# Reading a Binder Interface on a WXG100 Protein

## The site and the starting design

A single tryptophan stands out on this target, lodged in the loop between two long helices. It belongs to a WXG100 family type VII secretion target, a family of small helical proteins named for a Trp-X-Gly motif. The sequence shown may be only one domain of the protein.

Target sequence: MSQAIVNPTELRRFANNLRQFNADLEERMKSLSSQLQNLHATWRDQEHQKFVEDFEHQIKAIGHFIEATNEHAPFLLRKAERIEDYLQQR

That tryptophan is Trp43. Around it lie the acids Asp45 and Glu47, then His48 and Phe51. Farther along the helices, the site offers greasy residues such as Phe14, Phe21, Phe55 and Phe65, broken up by polar Gln35 and Gln58 and by charged Asp24 and Arg28.

The binder is a 94-residue minibinder with three helices. Helix 1 supplies most of the contacts, helix 2 covers Trp43, Gln35 and Arg28, and the start of helix 3 reaches Phe14 and Phe21.

Starting binder sequence: SPELKIAGAQLGKILLVLIKYLKDFKDYIAKKKASKIPFTPEEKKEAKKVVKLLMEALEEFAEKNPLFGEVYKEHKDEIDKIADEIQKFIDADD

Nothing here was measured in a laboratory: the structures are computed models, and each effect was called from a structure prediction model's own score for the interface.

## The middle of helix 1

The first variant combined A7V + V17H + Y21A, all on helix 1. It was predicted to strengthen binding by a large margin over the starting design, and it became the parent sequence. At position 7, alanine had touched target Phe14; valine also reached Leu18 and His72. At 17, valine had rested on Ile62 and Phe65; histidine kept both, added Ala61 and hydrogen-bonded to Gln58. At 21, tyrosine had lain against Phe51 and Phe55, with its backbone hydrogen-bonded to Gln58; alanine kept only Phe55 and a contact with Gln58. The added contacts at 7 and 17 may have outweighed the lost ring, but the three changes were never separated.

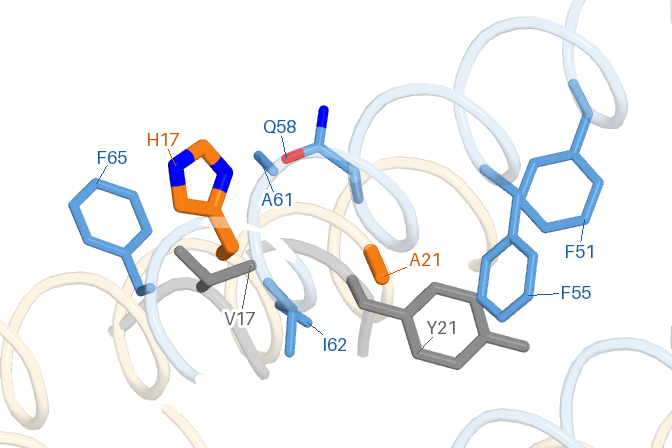
V17H and Y21A, with the old side chains in gray, the new ones in orange, and target residues Phe51, Phe55, Gln58, Ala61, Ile62 and Phe65 in blue. Dashes in these pictures mark polar contacts in a single prediction; the discussion ignores those that don't recur across predictions.

## Helix 2 beside Arg28

F61S was a single change near the end of helix 2. Predicted binding was improved, plainly though less dramatically, and serine was carried forward. The phenylalanine had spread over target Phe21, Asp24, Leu25 and Arg28, while the serine touched only Phe21. Nearby, the salt bridge to target Arg28 passed from binder Glu60 to Glu56. A likely reason is that a small polar side chain suits a partly charged patch better than a large aromatic one, even with fewer contacts.

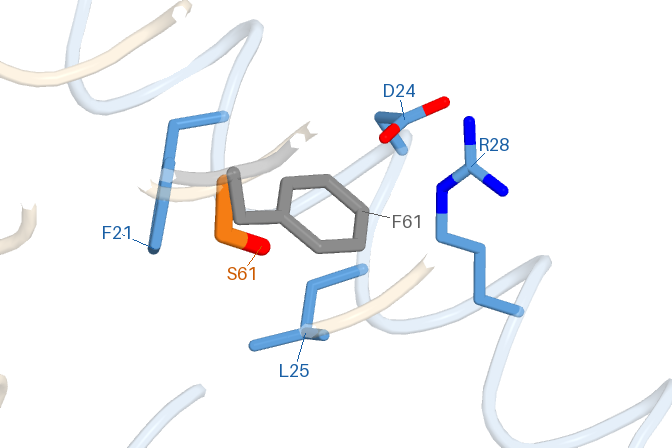
F61S beside target residues Phe21, Asp24, Leu25 and Arg28.

K64Q, also alone, lay three residues farther along helix 2. Predicted binding was unchanged, so lysine stayed. The backbone at position 64 hydrogen-bonded to target Asn17 with either residue. Lysine had formed a salt bridge with target Asp24 while sitting close to the like-charged Arg28; glutamine exchanged these for a hydrogen bond to Asp24. Losing an attraction and a repulsion together may have evened out.

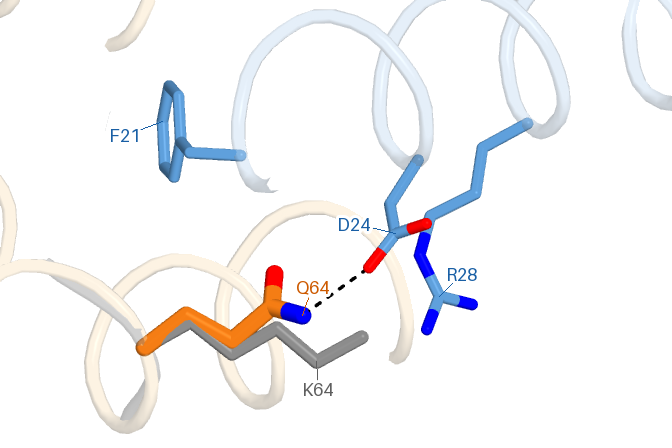
K64Q beside target residues Phe21, Asp24 and Arg28.

## Around Trp43 and down helix 1

Q10F + Y28V + K49L placed three hydrophobic residues in the binder, two on helix 1 and one on helix 2. Predicted binding was unchanged, and the parent sequence was kept. Phe10 still lay against target Phe65, Ala68 and Thr69 but lost glutamine's hydrogen bond to the backbone of Thr69. Val28 held on to Trp43, His48 and Phe51, giving up Glu47 and the hydrogen bond to His48. Leu49 touched Gln35 just as lysine had. Much of the contact survived, which may be why the score held.

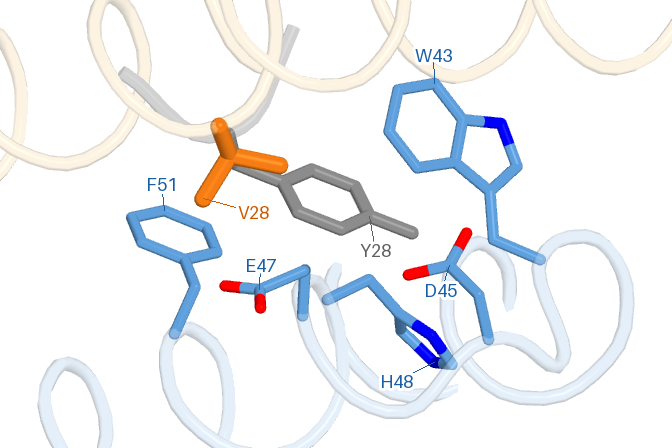
Y28V beside target residues Trp43, Asp45, Glu47, His48 and Phe51.

L4E + D24A + A47E changed two positions on helix 1 and one on helix 2. This variant, too, was predicted to bind about as well as its parent, and it was set aside. Glu4 kept target Phe14 but lost Ile5. Asp24 had touched Phe51 while sitting near the like-charged Asp54; alanine only grazed both. Glu47 gave up alanine's contact with Trp43. Relief from the repulsion at 24 could have offset losses elsewhere, though the combination cannot show it.

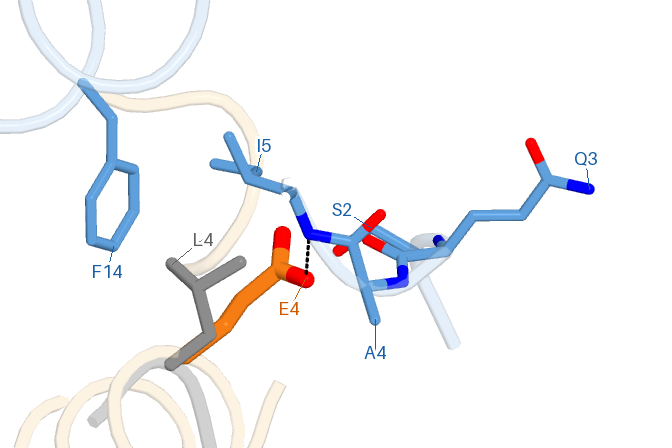
L4E beside target residues Ser2, Gln3, Ala4, Ile5 and Phe14.

L4I + D24I + P66K returned to positions 4 and 24 and added one at the start of helix 3. Predicted binding was improved, a plain gain, and all three changes joined the parent sequence. Ile4 touched the same target residues as leucine, Ile5 and Phe14. Ile24 covered Phe51, Asp54, Phe55 and Gln58, where aspartate had touched only Phe51. Lys66 met Ser2, where proline had made no lasting contact. Replacing an acid near Asp54 with a greasy side chain beside two phenylalanines is a plausible source of the gain, but the changes came as a set.

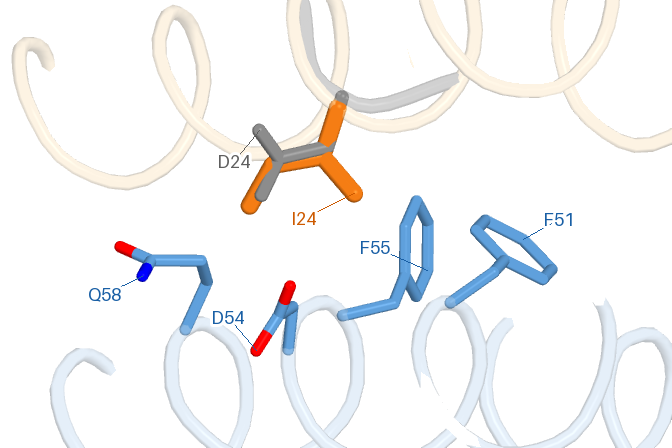
D24I beside target residues Phe51, Asp54, Phe55 and Gln58.

Y28W exchanged one large aromatic residue for another on helix 1, facing the tryptophan loop. Predicted binding was unchanged, and tyrosine remained. It had contacted target Trp43, Asp45, Glu47, His48 and Phe51, with hydrogen bonds to Asp45 and His48. Tryptophan kept Trp43, His48 and Phe51 and gained Leu39, but made neither hydrogen bond. Its broader greasy surface may have compensated for the lost polar contacts.

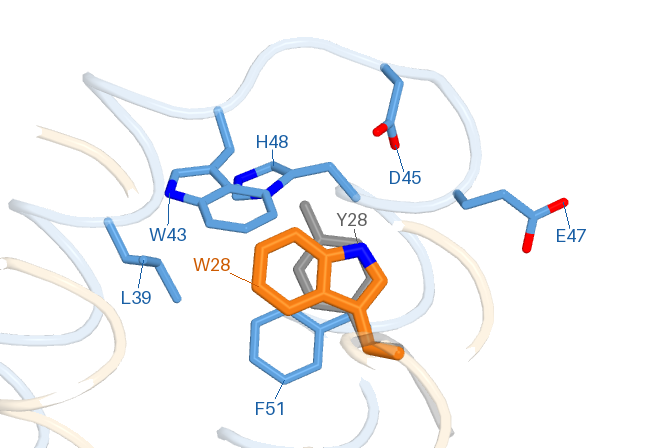
Y28W beside target residues Leu39, Trp43, Asp45, Glu47, His48 and Phe51.

K20L, midway along helix 1, also left predicted binding unchanged, and lysine was kept. Both side chains touched a single target residue, Gln58. With so slight a contact, the loss of a positive charge probably mattered little.

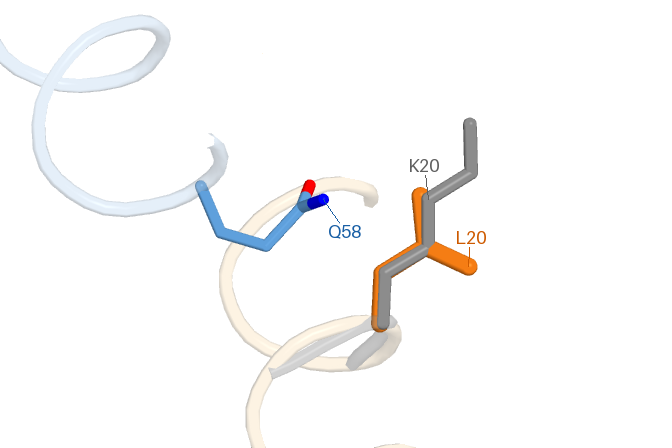
K20L beside target residue Gln58.

V7M + L18I on helix 1 came with E60Q on helix 2. The outcome was again a predicted binding level no different from the parent's, which stayed in place. Met7 kept valine's target contacts, Phe14, Leu18 and His72, and added Thr69. Ile18 held Ile62 but lost Met29. Gln60 rested on Arg28, as glutamate had. These were mostly like-for-like exchanges, which fits the flat result.

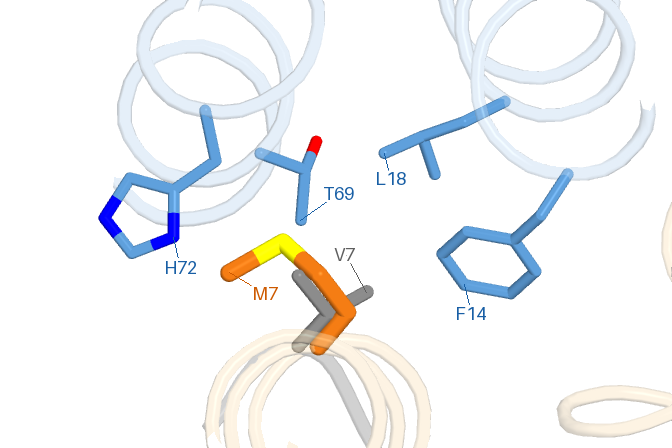
V7M beside target residues Phe14, Leu18, Thr69 and His72.

I4M + A57G + F68Y touched all three helices. Predicted binding was unchanged, and none of the changes was retained. Met4 met target Ile5 and Phe14, as isoleucine had, and Tyr68 stayed on Phe21, as phenylalanine had. Gly57 kept only marginal contact with Leu25 and Arg28, while binder Glu60 now formed a salt bridge with Arg28. That new charge pairing may have made up for the contact lost at 57.

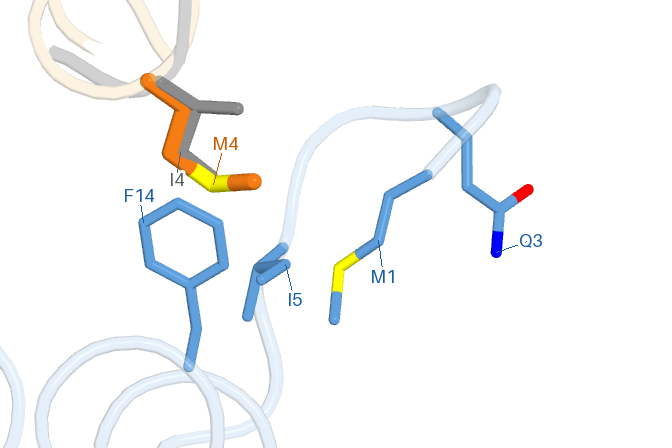
I4M beside target residues Met1, Gln3, Ile5 and Phe14.

## Helix 2 across from Trp43 and Gln35

E43F stood alone at the start of helix 2, over the target's tryptophan. It left predicted binding unchanged, and glutamate stayed. Glutamate had touched Trp43; phenylalanine touched both Trp43 and Leu39. Meanwhile, binder Tyr28 and Ile29 lost their own contacts with Trp43. The new ring may simply have taken over a surface that other residues had been covering.

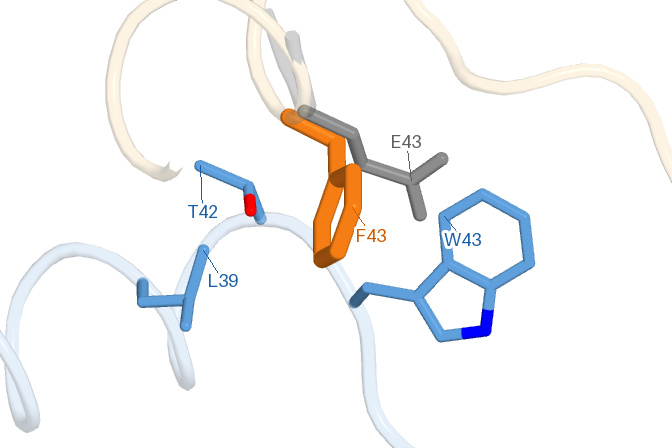
E43F beside target residues Leu39, Thr42 and Trp43.

I4L + K20A + K64E revisited three positions. Predicted binding was unchanged from the parent sequence, which carried on. Leu4 kept target Phe14 but met Gln3 instead of Ile5, and Ala20 still touched Gln58. At 64, the backbone hydrogen bond to Asn17 persisted; glutamate sat near the like-charged Asp24 but formed a salt bridge with Arg28. Attraction on one side and repulsion on the other may have cancelled.

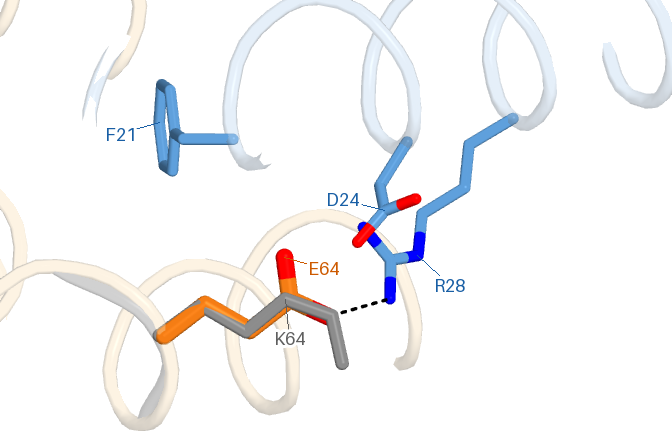
K64E beside target residues Phe21, Asp24 and Arg28.

V50A trimmed a side chain midway along helix 2. Predicted binding was unchanged, and valine was kept. Valine had rested on target Leu39; alanine only brushed Leu32, Gln35 and Leu39. The valine contact was small to begin with, so shortening it may have cost little.

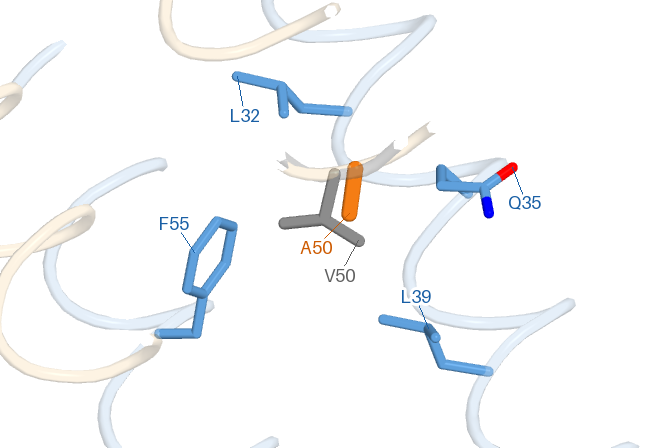
V50A beside target residues Leu32, Gln35, Leu39 and Phe55.

## The two ends and the long flank

Q10N + L11I + E70D paired two helix 1 changes with one on helix 3. Despite several lost contacts, predicted binding was unchanged; the parent sequence stood. Asn10 kept target Phe65 and Thr69 but lost Ala68 and the hydrogen bond to Thr69's backbone. Ile11 barely reached Phe21 and Thr69, which leucine had covered, and Asp70 lost glutamate's hydrogen bond to Ser2. The contacts alone do not explain why the result held steady.

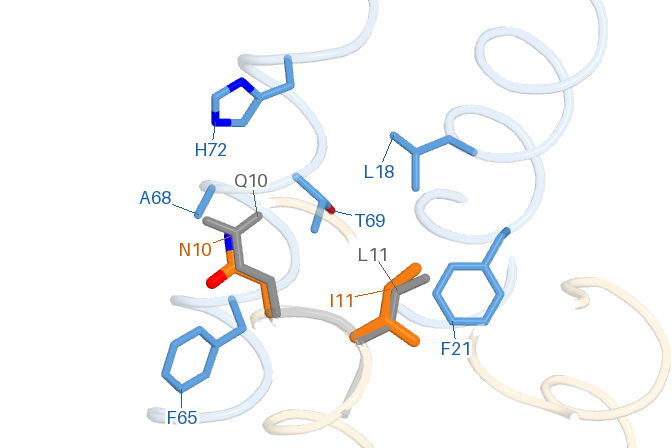
Q10N and L11I beside target residues Leu18, Phe21, Phe65, Ala68, Thr69 and His72.

K32H + E43V + E56I removed three charged side chains, one from helix 1 and two from helix 2. Predicted binding was unchanged, and the charged residues stayed. His32 still lay against target Trp43 but lost lysine's salt bridge with Asp45. Val43 touched Thr42 as well as Trp43. Ile56 rested on Arg28 without glutamate's salt bridge, which binder Glu60 now supplied. That replacement pairing may have softened the loss.

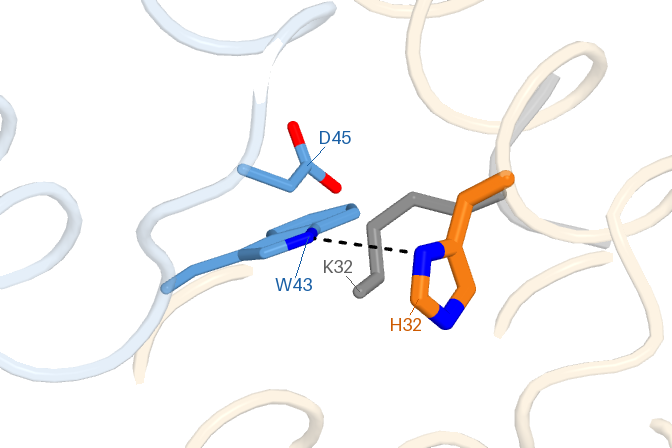
K32H beside target residues Trp43 and Asp45.

Q10D + H17V + A21M returned to helix 1, restoring the starting valine at 17. Predicted binding was unchanged, and the parent sequence was retained. Asp10 touched only target Thr69. Val17 lost histidine's hydrogen bond to Gln58, along with Ala61 and Phe65, keeping Ile62 and a contact with Gln58. Met21 reached Leu32 and Ile59 in addition to Phe55 and Gln58. Methionine's larger greasy surface may have balanced losses at the other two positions.

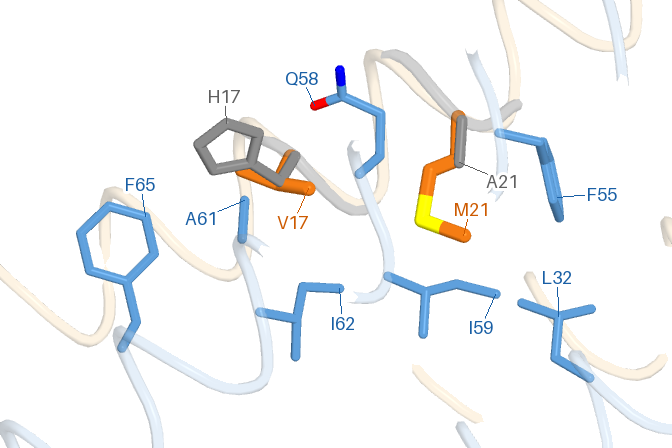
H17V and A21M beside target residues Leu32, Phe55, Gln58, Ile59, Ala61, Ile62 and Phe65.

K31T + K49N + K66Y replaced one lysine on each helix. The variant was predicted to bind no better and no worse, so the lysines remained. Thr31 touched target Glu47 but lost the salt bridge to it. Asn49 kept its contact with Gln35 and added a hydrogen bond. Tyr66 lost lysine's contact with Ser2. The gain at 49 may have helped to offset the other losses.

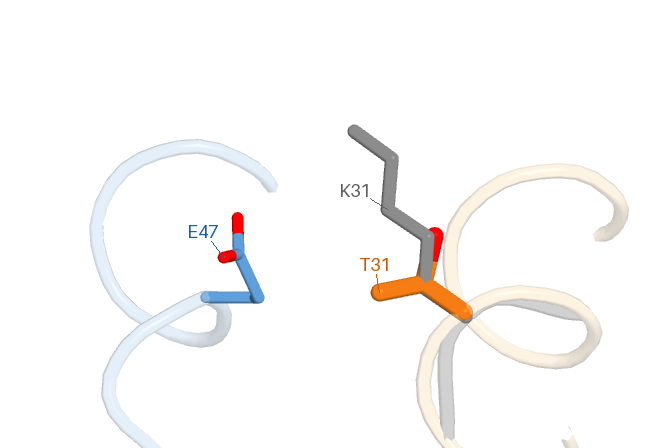
K31T beside target residue Glu47.

S1D + I24V + A47V spanned the loop before helix 1, helix 1 itself and helix 2. Predicted binding was unchanged, and the parent sequence stayed as it was. Asp1 formed a salt bridge with target Lys79, which serine had only grazed. Val24 kept Phe51, Asp54 and Phe55 but lost Gln58, and Val47 remained on Trp43. The new salt bridge may have added little because it lies at the binder's very end.

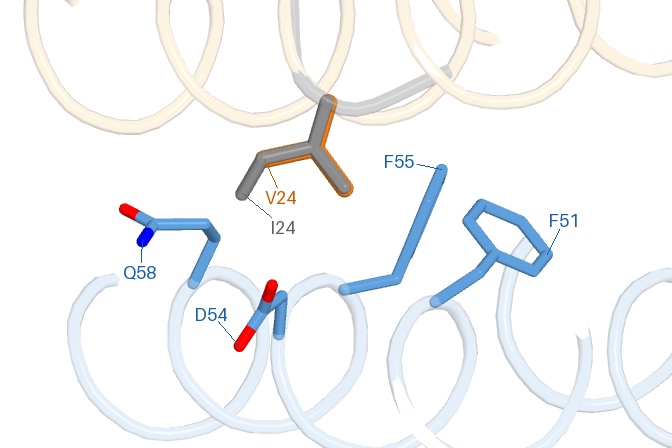
I24V beside target residues Phe51, Asp54, Phe55 and Gln58.

The best design was therefore the parent sequence that entered this last comparison. It carries A7V, V17H, Y21A, F61S, L4I, D24I and P66K, and it was predicted to bind far better than the starting design.

Final binder sequence: SPEIKIVGAQLGKILLHLIKALKIFKDYIAKKKASKIPFTPEEKKEAKKVVKLLMEALEESAEKNKLFGEVYKEHKDEIDKIADEIQKFIDADD

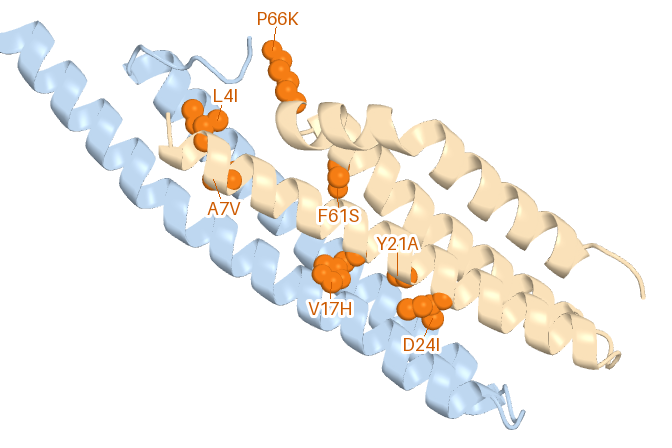
The whole final complex, with the target in pale blue, the binder in pale orange, and the side chains that differ from the start as orange spheres.

## What this target wants from a binder

The predictions favor a long helix 1 that lays a mostly greasy face along the target, with helix 2 closing over Trp43, Gln35 and Arg28. The clearest single lesson is at position 61: beside Phe21, Asp24 and Arg28, small, polar serine was favored over bulky phenylalanine.

Position 24 points toward a greasy side chain near Phe51 and Phe55, and away from an acid facing Asp54. Isoleucine arrived with a gain and valine held level, but alanine in place of the acid brought no gain, and every test included other changes. Position 7 accepts valine or methionine against Phe14 and Leu18. The histidine at 17 came with the largest gain, yet valine returned there without a predicted loss when 10 and 21 changed too, so histidine is an option rather than a requirement.

Facing Trp43, position 28 accepts tyrosine or tryptophan, and valine was tolerated in a combination. Position 43 accepts glutamate or phenylalanine. Position 64 tolerates lysine or glutamine, perhaps because its backbone makes the lasting hydrogen bond to Asn17. Positions 20 and 50 also look forgiving: leucine at 20 and alanine at 50 each left the prediction level.

What to avoid is a short list: a large aromatic at 61 and, more tentatively, an acid at 24. No variant was predicted to weaken binding, so these trials reveal more about what the site tolerates than about what would break it. Extra contacts, too, were a poor guide on their own, since the serine at 61 made fewer and was still favored.